# Nanobody mutants against dihydroorotate dehydrogenase

The target was dihydroorotate dehydrogenase from Hyphomicrobiales.

Target sequence: MTTPDLIYKIATEAAYAPARHASAFAGMPIDAADGYIHFSTATQLAETLRLHFAGQSGLVILGVRTAGLGENLVWEASRGGALFPHLYGGPLPASAIAFEAKVDVAADGSCTLPEAVR

Starting nanobody, numbered sequentially: QVQLQESGGGLVQAGGSLRLSCAASGRTFSEYRMGWFRQAPGKEREFVATISVNRGSTYYTDSVKGRFTISRDNAKNTVYLQMNSLKPDDTAVYYCAATDSSGLDPSSPSSYLYWGQGTQVTVSS

Computed backbone of the complex, before any changes:
């Protein structure tokens, strides 16, 4: 039951751009609607992109360090009964973001994940 | 594959109420975000309400807040839309939709993978 060092947020470039100059990222509309920030593990990320982002450009993947997120990072069952990381209690601190990388998803749902995703 | 079947539409006078149901086939219903959309003649399909998998969090378009309530019964594989204080502007075909992903915008039709065939709601003055 080891918490991974990194988890991943899918965002649009347009939504993330202002956060580059801010102390935190509020997330995407889905996060506001559900009351927590949605993340994927490395192994969950490719399937999520394939299922829901086929043919889309203008996406960015944020690599996020789990060490600084504390008790507000909760692992909850979702798709297929697998545990997905959810951050409660406010925006994603900029200090937790280790990297960002652009991603485009082909029409058939395939994409090349950034080399930093492990 | 998920199949969705709406029911409960009809003709109702302004100020009245209707309850829409959407039955889902399959054992995966509890894994899906469910949503309601509507399309009036000559308009684009628009978001009405969504209910998440976890905690059952709900989210509504502004024009229906306080009047409409989305709910789900996972034991019956069914999502509901309770519509109160109906107005002629609520007249539309109402569609049930489902997705098993963490898309970025639950108010966007493109975030949903599966759709029902729709049920007509007509609100007369």
């Amino acid at each position: 039951m080891t918490t991974p060092d990194l988890i991943y947020k899918i965002a649009t470039e347009a939504a993330y751009a202002p956060a580059r100059h801010a102390s935190a990222f509020a997330g995407m509309p889905i996060d506001a609607a559900d009351g927590y920030i949605h993340f994927s593990t490395a192994t969950q990320l490719a399937e999520t992109l394939r299922l829901h982002f086929a043919g889309q450009s203008g996406l960015v993947i944020l690599g996020v360090r789990t060490a600084g997120l504390g008790e507000n990072l909760v692992w909850e069952a979702s798709r297929g009964g697998a545990l997905f990381p959810h951050l409660y209690g406010g925006p994603l601190p900029a200090s937790a973001i280790a990297f960002e990388a652009k991603v485009d998803v082909a029409a058939d749902g395939s994409c090349t994940l950034p080399e930093a995703v492990r | 594959q998920v199949q969705l079947q709406e029911s409960g539409g009809g003709l109702v006078q302004a100020g009245g109420s209707l309850r829409l149901s959407c039955a889902a086939s399959g054992r995966t219903f509890s894994e899906y975000r469910m949503g309601w959309f509507r399309q009036a003649p000559g308009k684009e399909r628009e978001f009405v309400a969504t209910i998440s998998v976890n905690r059952g969090s709900t989210y509504y378009t502004d024009s229906v807040k306080g009047r409409f309530t989305i709910s789900r019964d996972n034991a019956k594989n069914t999502v509901y839309l309770q519509m109160n204080s109906l107005k002629p502007d609520d007249t539309a075909v109402y569609y049930c939709a489902a997705t098993d992903s963490s898309g970025l915008d639950p108010s966007s039709p493109s975030s949903y993978l599966y759709w029902g065939q729709g049920t007509q709601v007509t609100v007369s003055s």

All structures and binding effects below were computed and are not experimental findings.

## Contacts of CDR2 and CDR3

The S52R/D100S/D105W mutant was predicted to bind far less tightly than the starting nanobody. Binder D105 in CDR3 had packed against target P29, while binder S52 and D100 only grazed the target. The mutant had no reliable pose, leaving the cause unresolved.

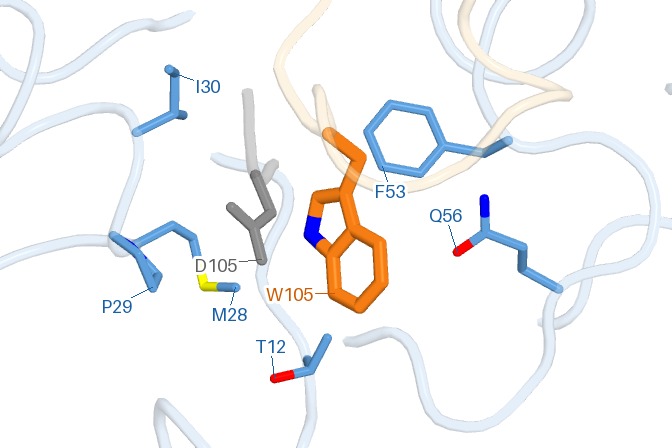
D105W near target M28, P29 and I30, with the old side chain gray, the new one orange and target residues blue. Here and below, any dashes link polar atoms that lie close in one sampled model; some don't hold up in repeat predictions, and the text doesn't count them.

The predicted effect of S57Y/G103D/D105N was much weaker binding. Binder S57 in CDR2 had hydrogen-bonded to the backbone of target D34, and binder G103 lay by target I30 and F53. Aspartate may suit those nonpolar neighbours poorly, but no dependable pose emerged.

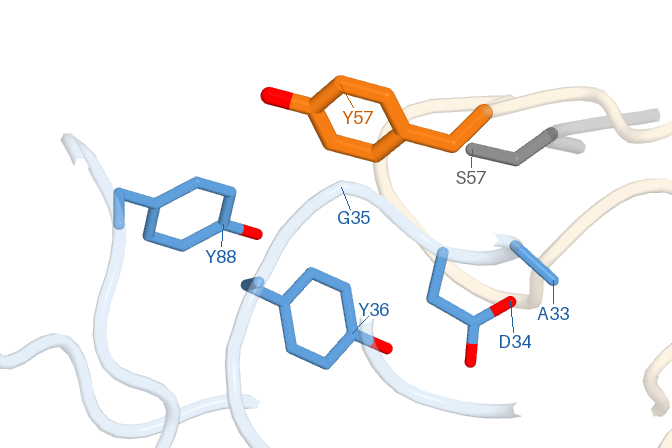
S57Y near target A33, D34 and Y36.

With S101D/S102E/P106S, the nanobody was predicted to bind more loosely. Binder E102 hydrogen-bonded to target H38, S78 and H86, and binder D100 gained a salt bridge to target R79. However, position 101 gave up its hydrogen bond to target H52 and brought negative charge near target D34, while position 106 lost its packing on target I30.

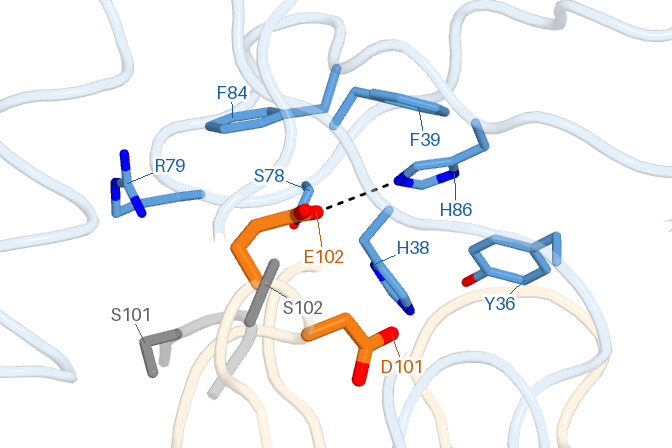
S102E and S101D near target H38, S78 and F84.

The S52G/R55K/L104F change loosened the modelled hold on the target. Binder F104 kept leucine's contacts, including target M28 and F53, and added target T12 and L59. Lysine at 55 lost arginine's hydrogen bond to target Y88, which may have outweighed the extra packing.

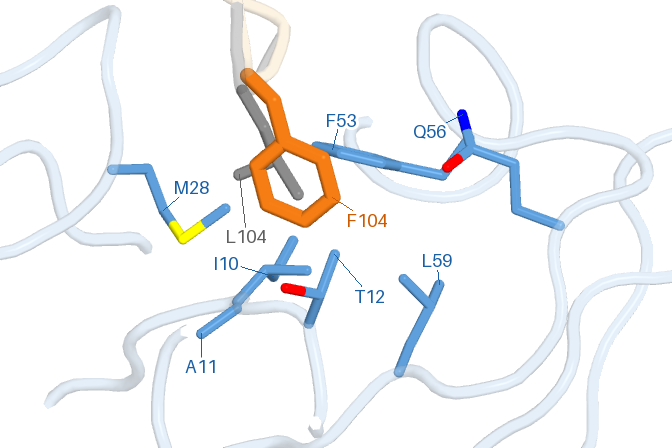
L104F near target T12, M28 and F53.

Next came S57R/S101D/S102M, which helped predicted binding and became the running best. Serine at 102 had touched target H38, whereas methionine reached target T48 and F84. Binder R57 kept the backbone hydrogen bond to target D34, and binder D100 paired with target R79. That pair and S101D had also featured in the less favored glutamate mutant, so the difference plausibly lay in nonpolar packing at 102, the new arginine or the retained P106.

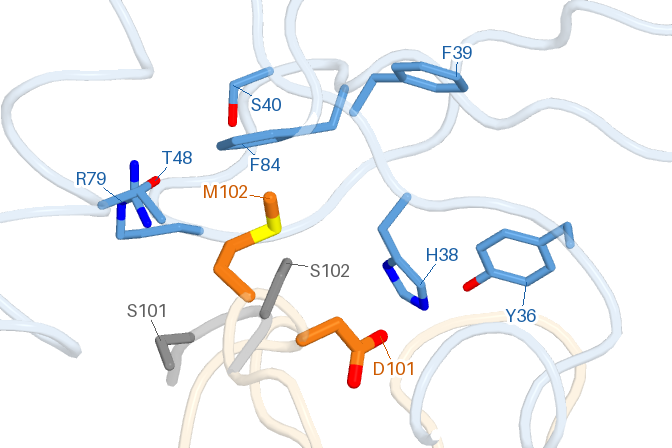
S102M and S101D near target H38, T48 and F84.

## The CDR3 tip and its neighbours

The M102F/D105F/S107A mutant was predicted to bind about as tightly as the running best and was not kept. Binder F102 added contacts with target H52, S78 and R79, and binder F105 spread from target P29 to T12 and M28. Position 107 made no lasting contact in either form. The broader aromatic packing brought no evident net gain.

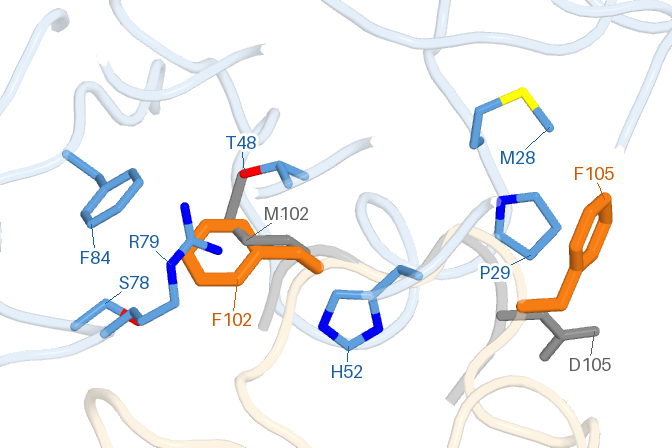
M102F and D105F near target P29, T48 and F84.

The predicted effect of R57S/Y59N/D105S was weaker binding. The shorter side chains at 57 and 105 only brushed target D34 and P29, respectively. Binder N59 gained a hydrogen bond to the backbone of target A33, apparently too little to compensate.

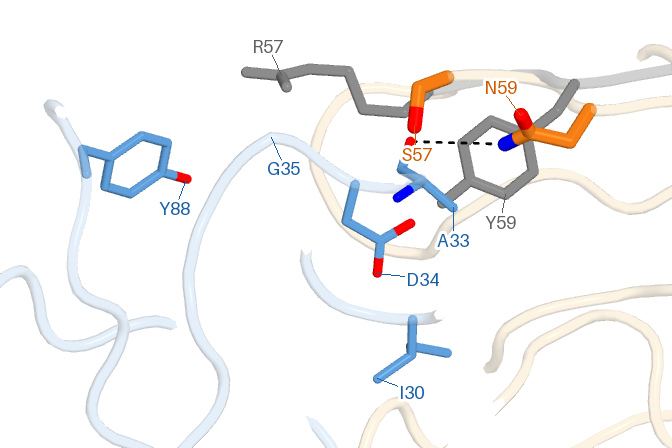
R57S and Y59N near target A33 and D34.

With R33V/L104I, modelled binding was far looser, and no reliable pose was found. Valine could not reproduce the salt bridge from binder R33 in CDR1 to target D34, a plausible cause. The effect of isoleucine, replacing a leucine that lay against target M28 and F53, could not be separated.

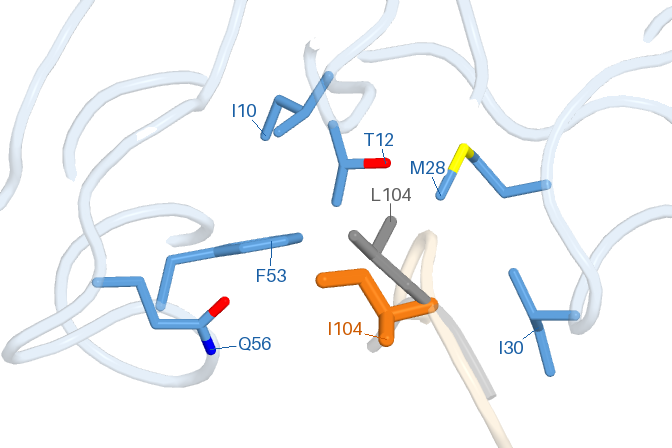
L104I near target M28, I30 and F53.

The D101G/L104V/D105F change tightened the predicted hold and gave a new running best. Glycine removed a negative charge beside target D34, probably easing repulsion. Binder V104 preserved the packing on target M28 and F53 and the backbone hydrogen bond to target I30, while binder F105 offered target P29 a nonpolar ring. Binder R33 also gained a hydrogen bond to the backbone of target A33. No single mutation could be credited.

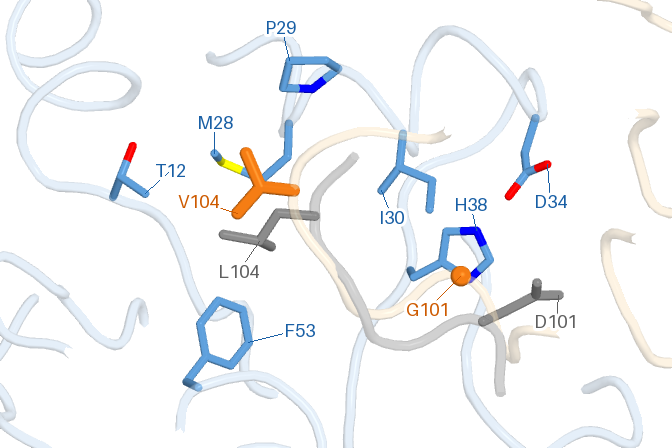
L104V and D101G near target M28, D34 and F53.

The next mutant, M102S/V104L, hurt predicted binding badly. Binder M102 had nestled among target H38, F39, T48, H52 and F84; serine kept only H52 and added a hydrogen bond to target R79. Binder L104 retained valine's contacts and reached target A11. Vacating the largely aromatic site at 102 probably contributed to the loss.

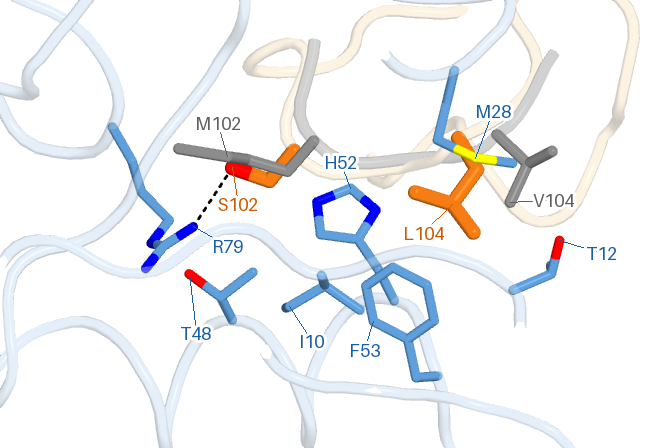
V104L and M102S near target M28, T48 and H52.

## The surfaces around target D34, H52 and R79

The Y59W/G101D/L113V mutant was predicted to bind far less tightly than the running best. It returned negative charge near target D34, enlarged the ring on target A33 and shortened the side chain that had met target L51 and H52. Without a trustworthy pose, these effects could not be untangled.

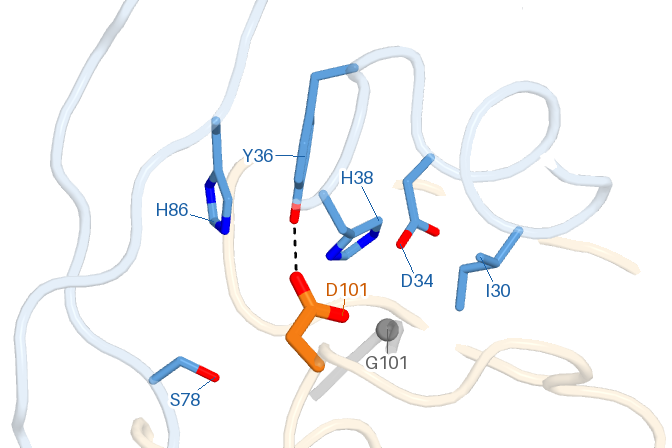
G101D near target D34, Y36 and H38.

The computed effect of R57I/T99S/G103H was much weaker binding, again with no settled pose. Binder R57 had hydrogen-bonded to the backbone of target A32, which an isoleucine side chain cannot do. Histidine may also have crowded the space by target I30, H52 and F53 where glycine had sat.

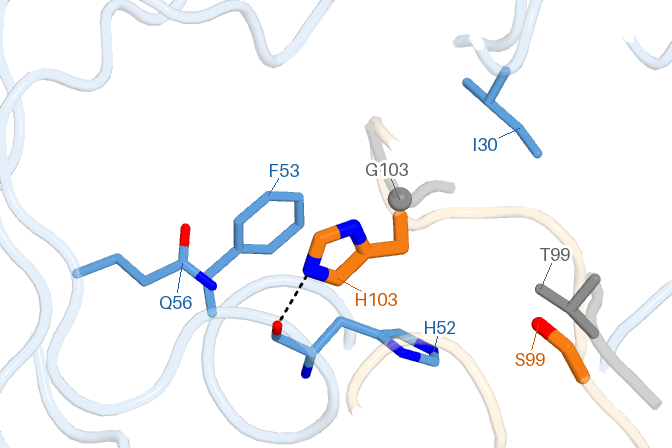
G103H and T99S near target I30, H52 and F53.

With E31N/D100N/S111N, predicted binding was far looser. Binder N100 still hydrogen-bonded to target H52 but, being neutral, lost the salt bridge to target R79, suggesting that the charge mattered. Position 31 also drew back from target A77 and S78. A new hydrogen bond from binder N111 to target H52 did not offset these changes.

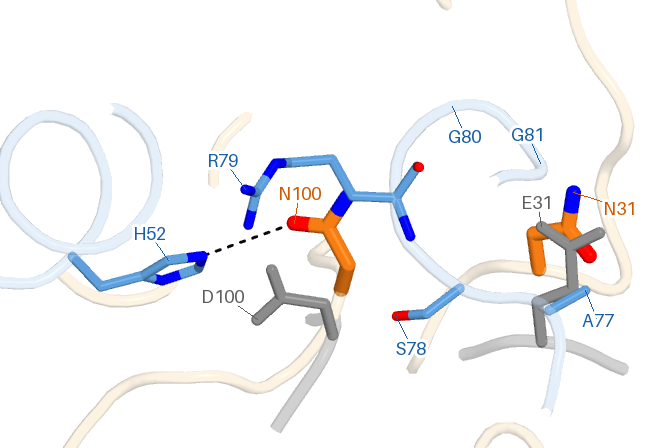
D100N and E31N near target H52, S78 and R79.

The Y59F/L113F change greatly loosened the modelled hold. Binder F59 still rested on target A33, while binder F113 kept target H52 but lost L51. Binder D100 also lost a backbone hydrogen bond to target H38. These modest shifts did not fully explain so large a decline.

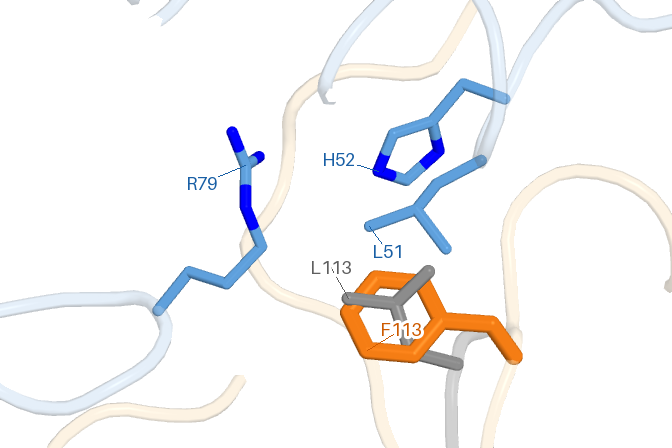
L113F near target L51, H52 and R79.

Next, N54L/G101I/Y114P severely hurt predicted binding and yielded no credible pose. All three original binder residues had made only glancing contact. Isoleucine may have been too bulky beside target D34 and H38, or proline may have distorted the base of CDR3.

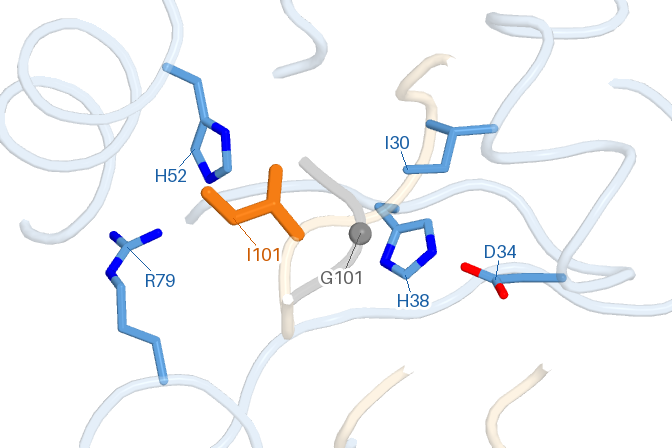
G101I, laid onto the earlier design's pose, near target I30, D34 and H38.

## The CDR3 and CDR1 loops

The D100E/V104L mutant was predicted to bind far less tightly than the running best. Glutamate kept the charge at 100 yet lost the salt bridge to target R79 and the hydrogen bonds to target H38 and H52, suggesting that side-chain length mattered too. Binder L104 added contacts with target I10 and A11 without rescuing the mutant.

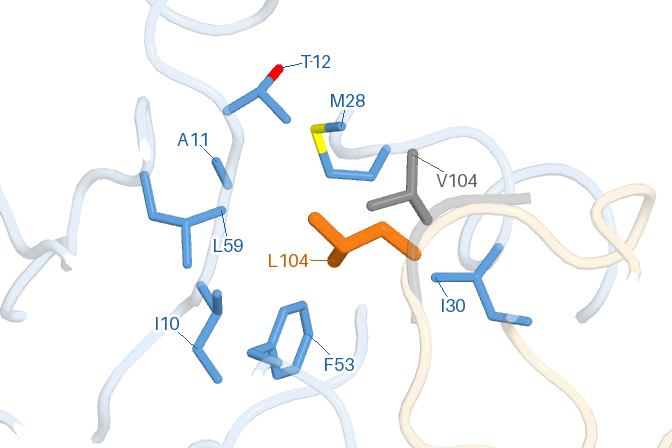
V104L near target I10, A11 and M28.

The expected effect of R27N/T99S was stronger binding, and this mutant became the running best. Position 27 in CDR1 lost its contact with target G80, and binder S99 only grazed target I30. The gains lay elsewhere: binder V104 reached target T12, binder L113 reached target R79, and binder S110 formed a backbone hydrogen bond to target H52. The benefit may therefore have come indirectly, through CDR3 settling differently.

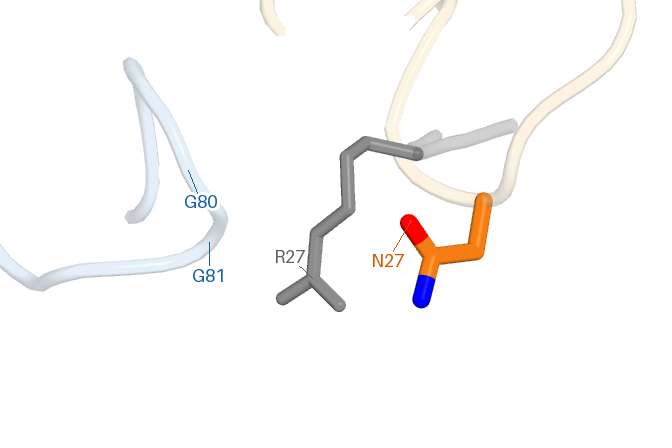
R27N near target G80 and G81.

With Y59F/G101D/G103A, modelled binding was far looser, and the running best stood. Binder F59 stayed on target A33, and binder A103 touched target H52. Binder D101 engaged target H38 but again placed like charge near target D34, and binder R33 lost its contacts with target A33. Repulsion and the loss of two flexible glycines were both plausible causes.

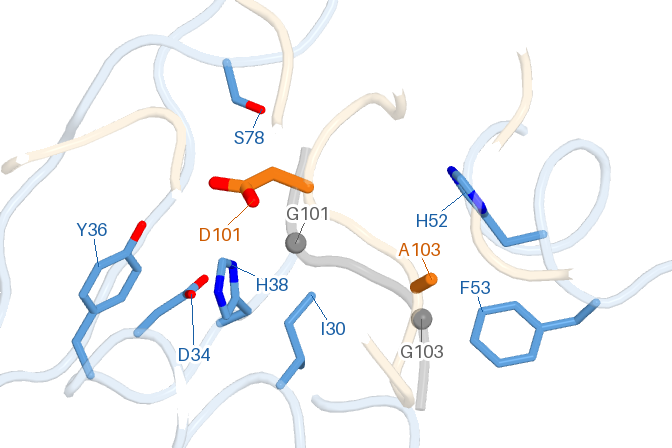
G101D and G103A near target D34, H38 and H52.

## The complete interface

The best design overall carried R27N, S57R, T99S, S101G, S102M, L104V and D105F. It was predicted to bind far better than the starting nanobody, with a confidently modelled interface.

Final sequence: QVQLQESGGGLVQAGGSLRLSCAASGNTFSEYRMGWFRQAPGKEREFVATISVNRGRTYYTDSVKGRFTISRDNAKNTVYLQMNSLKPDDTAVYYCAASDGMGVFPSSPSSYLYWGQGTQVTVSS

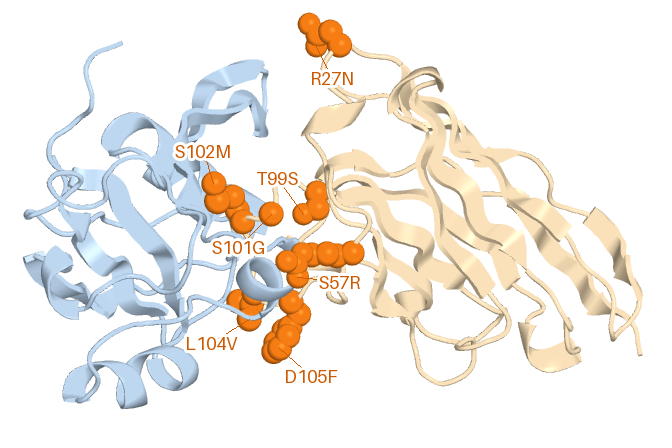
The whole final complex, with the target pale blue, the binder pale orange and side chains that differ from the start as orange spheres.

The predictions favored an interface carried mainly by CDR3. Binder 102 suited a large nonpolar side chain, methionine or possibly phenylalanine, among target H38, F39, T48, H52 and F84. Valine at 104 met target M28 and F53 while its backbone bonded to target I30. Binder F105 and P106 covered target P29, and binder L113 lay against target L51 and H52.

Charged contacts flanked this packing. The models favored aspartate at binder 100 opposite target R79, and arginines at binder 33 and 57 by target D34, with binder Y59 on target A33. They also favored glycine at binder 101 and 103.

Changes to avoid, on these predictions, were neutralizing or lengthening binder D100, removing binder R33, making 102 polar, replacing Y59, G103 or L113, and putting charge or bulk in place of G101. Because every mutant combined several mutations, these preferences remained inferences, and additional contacts alone did not reliably improve predicted binding.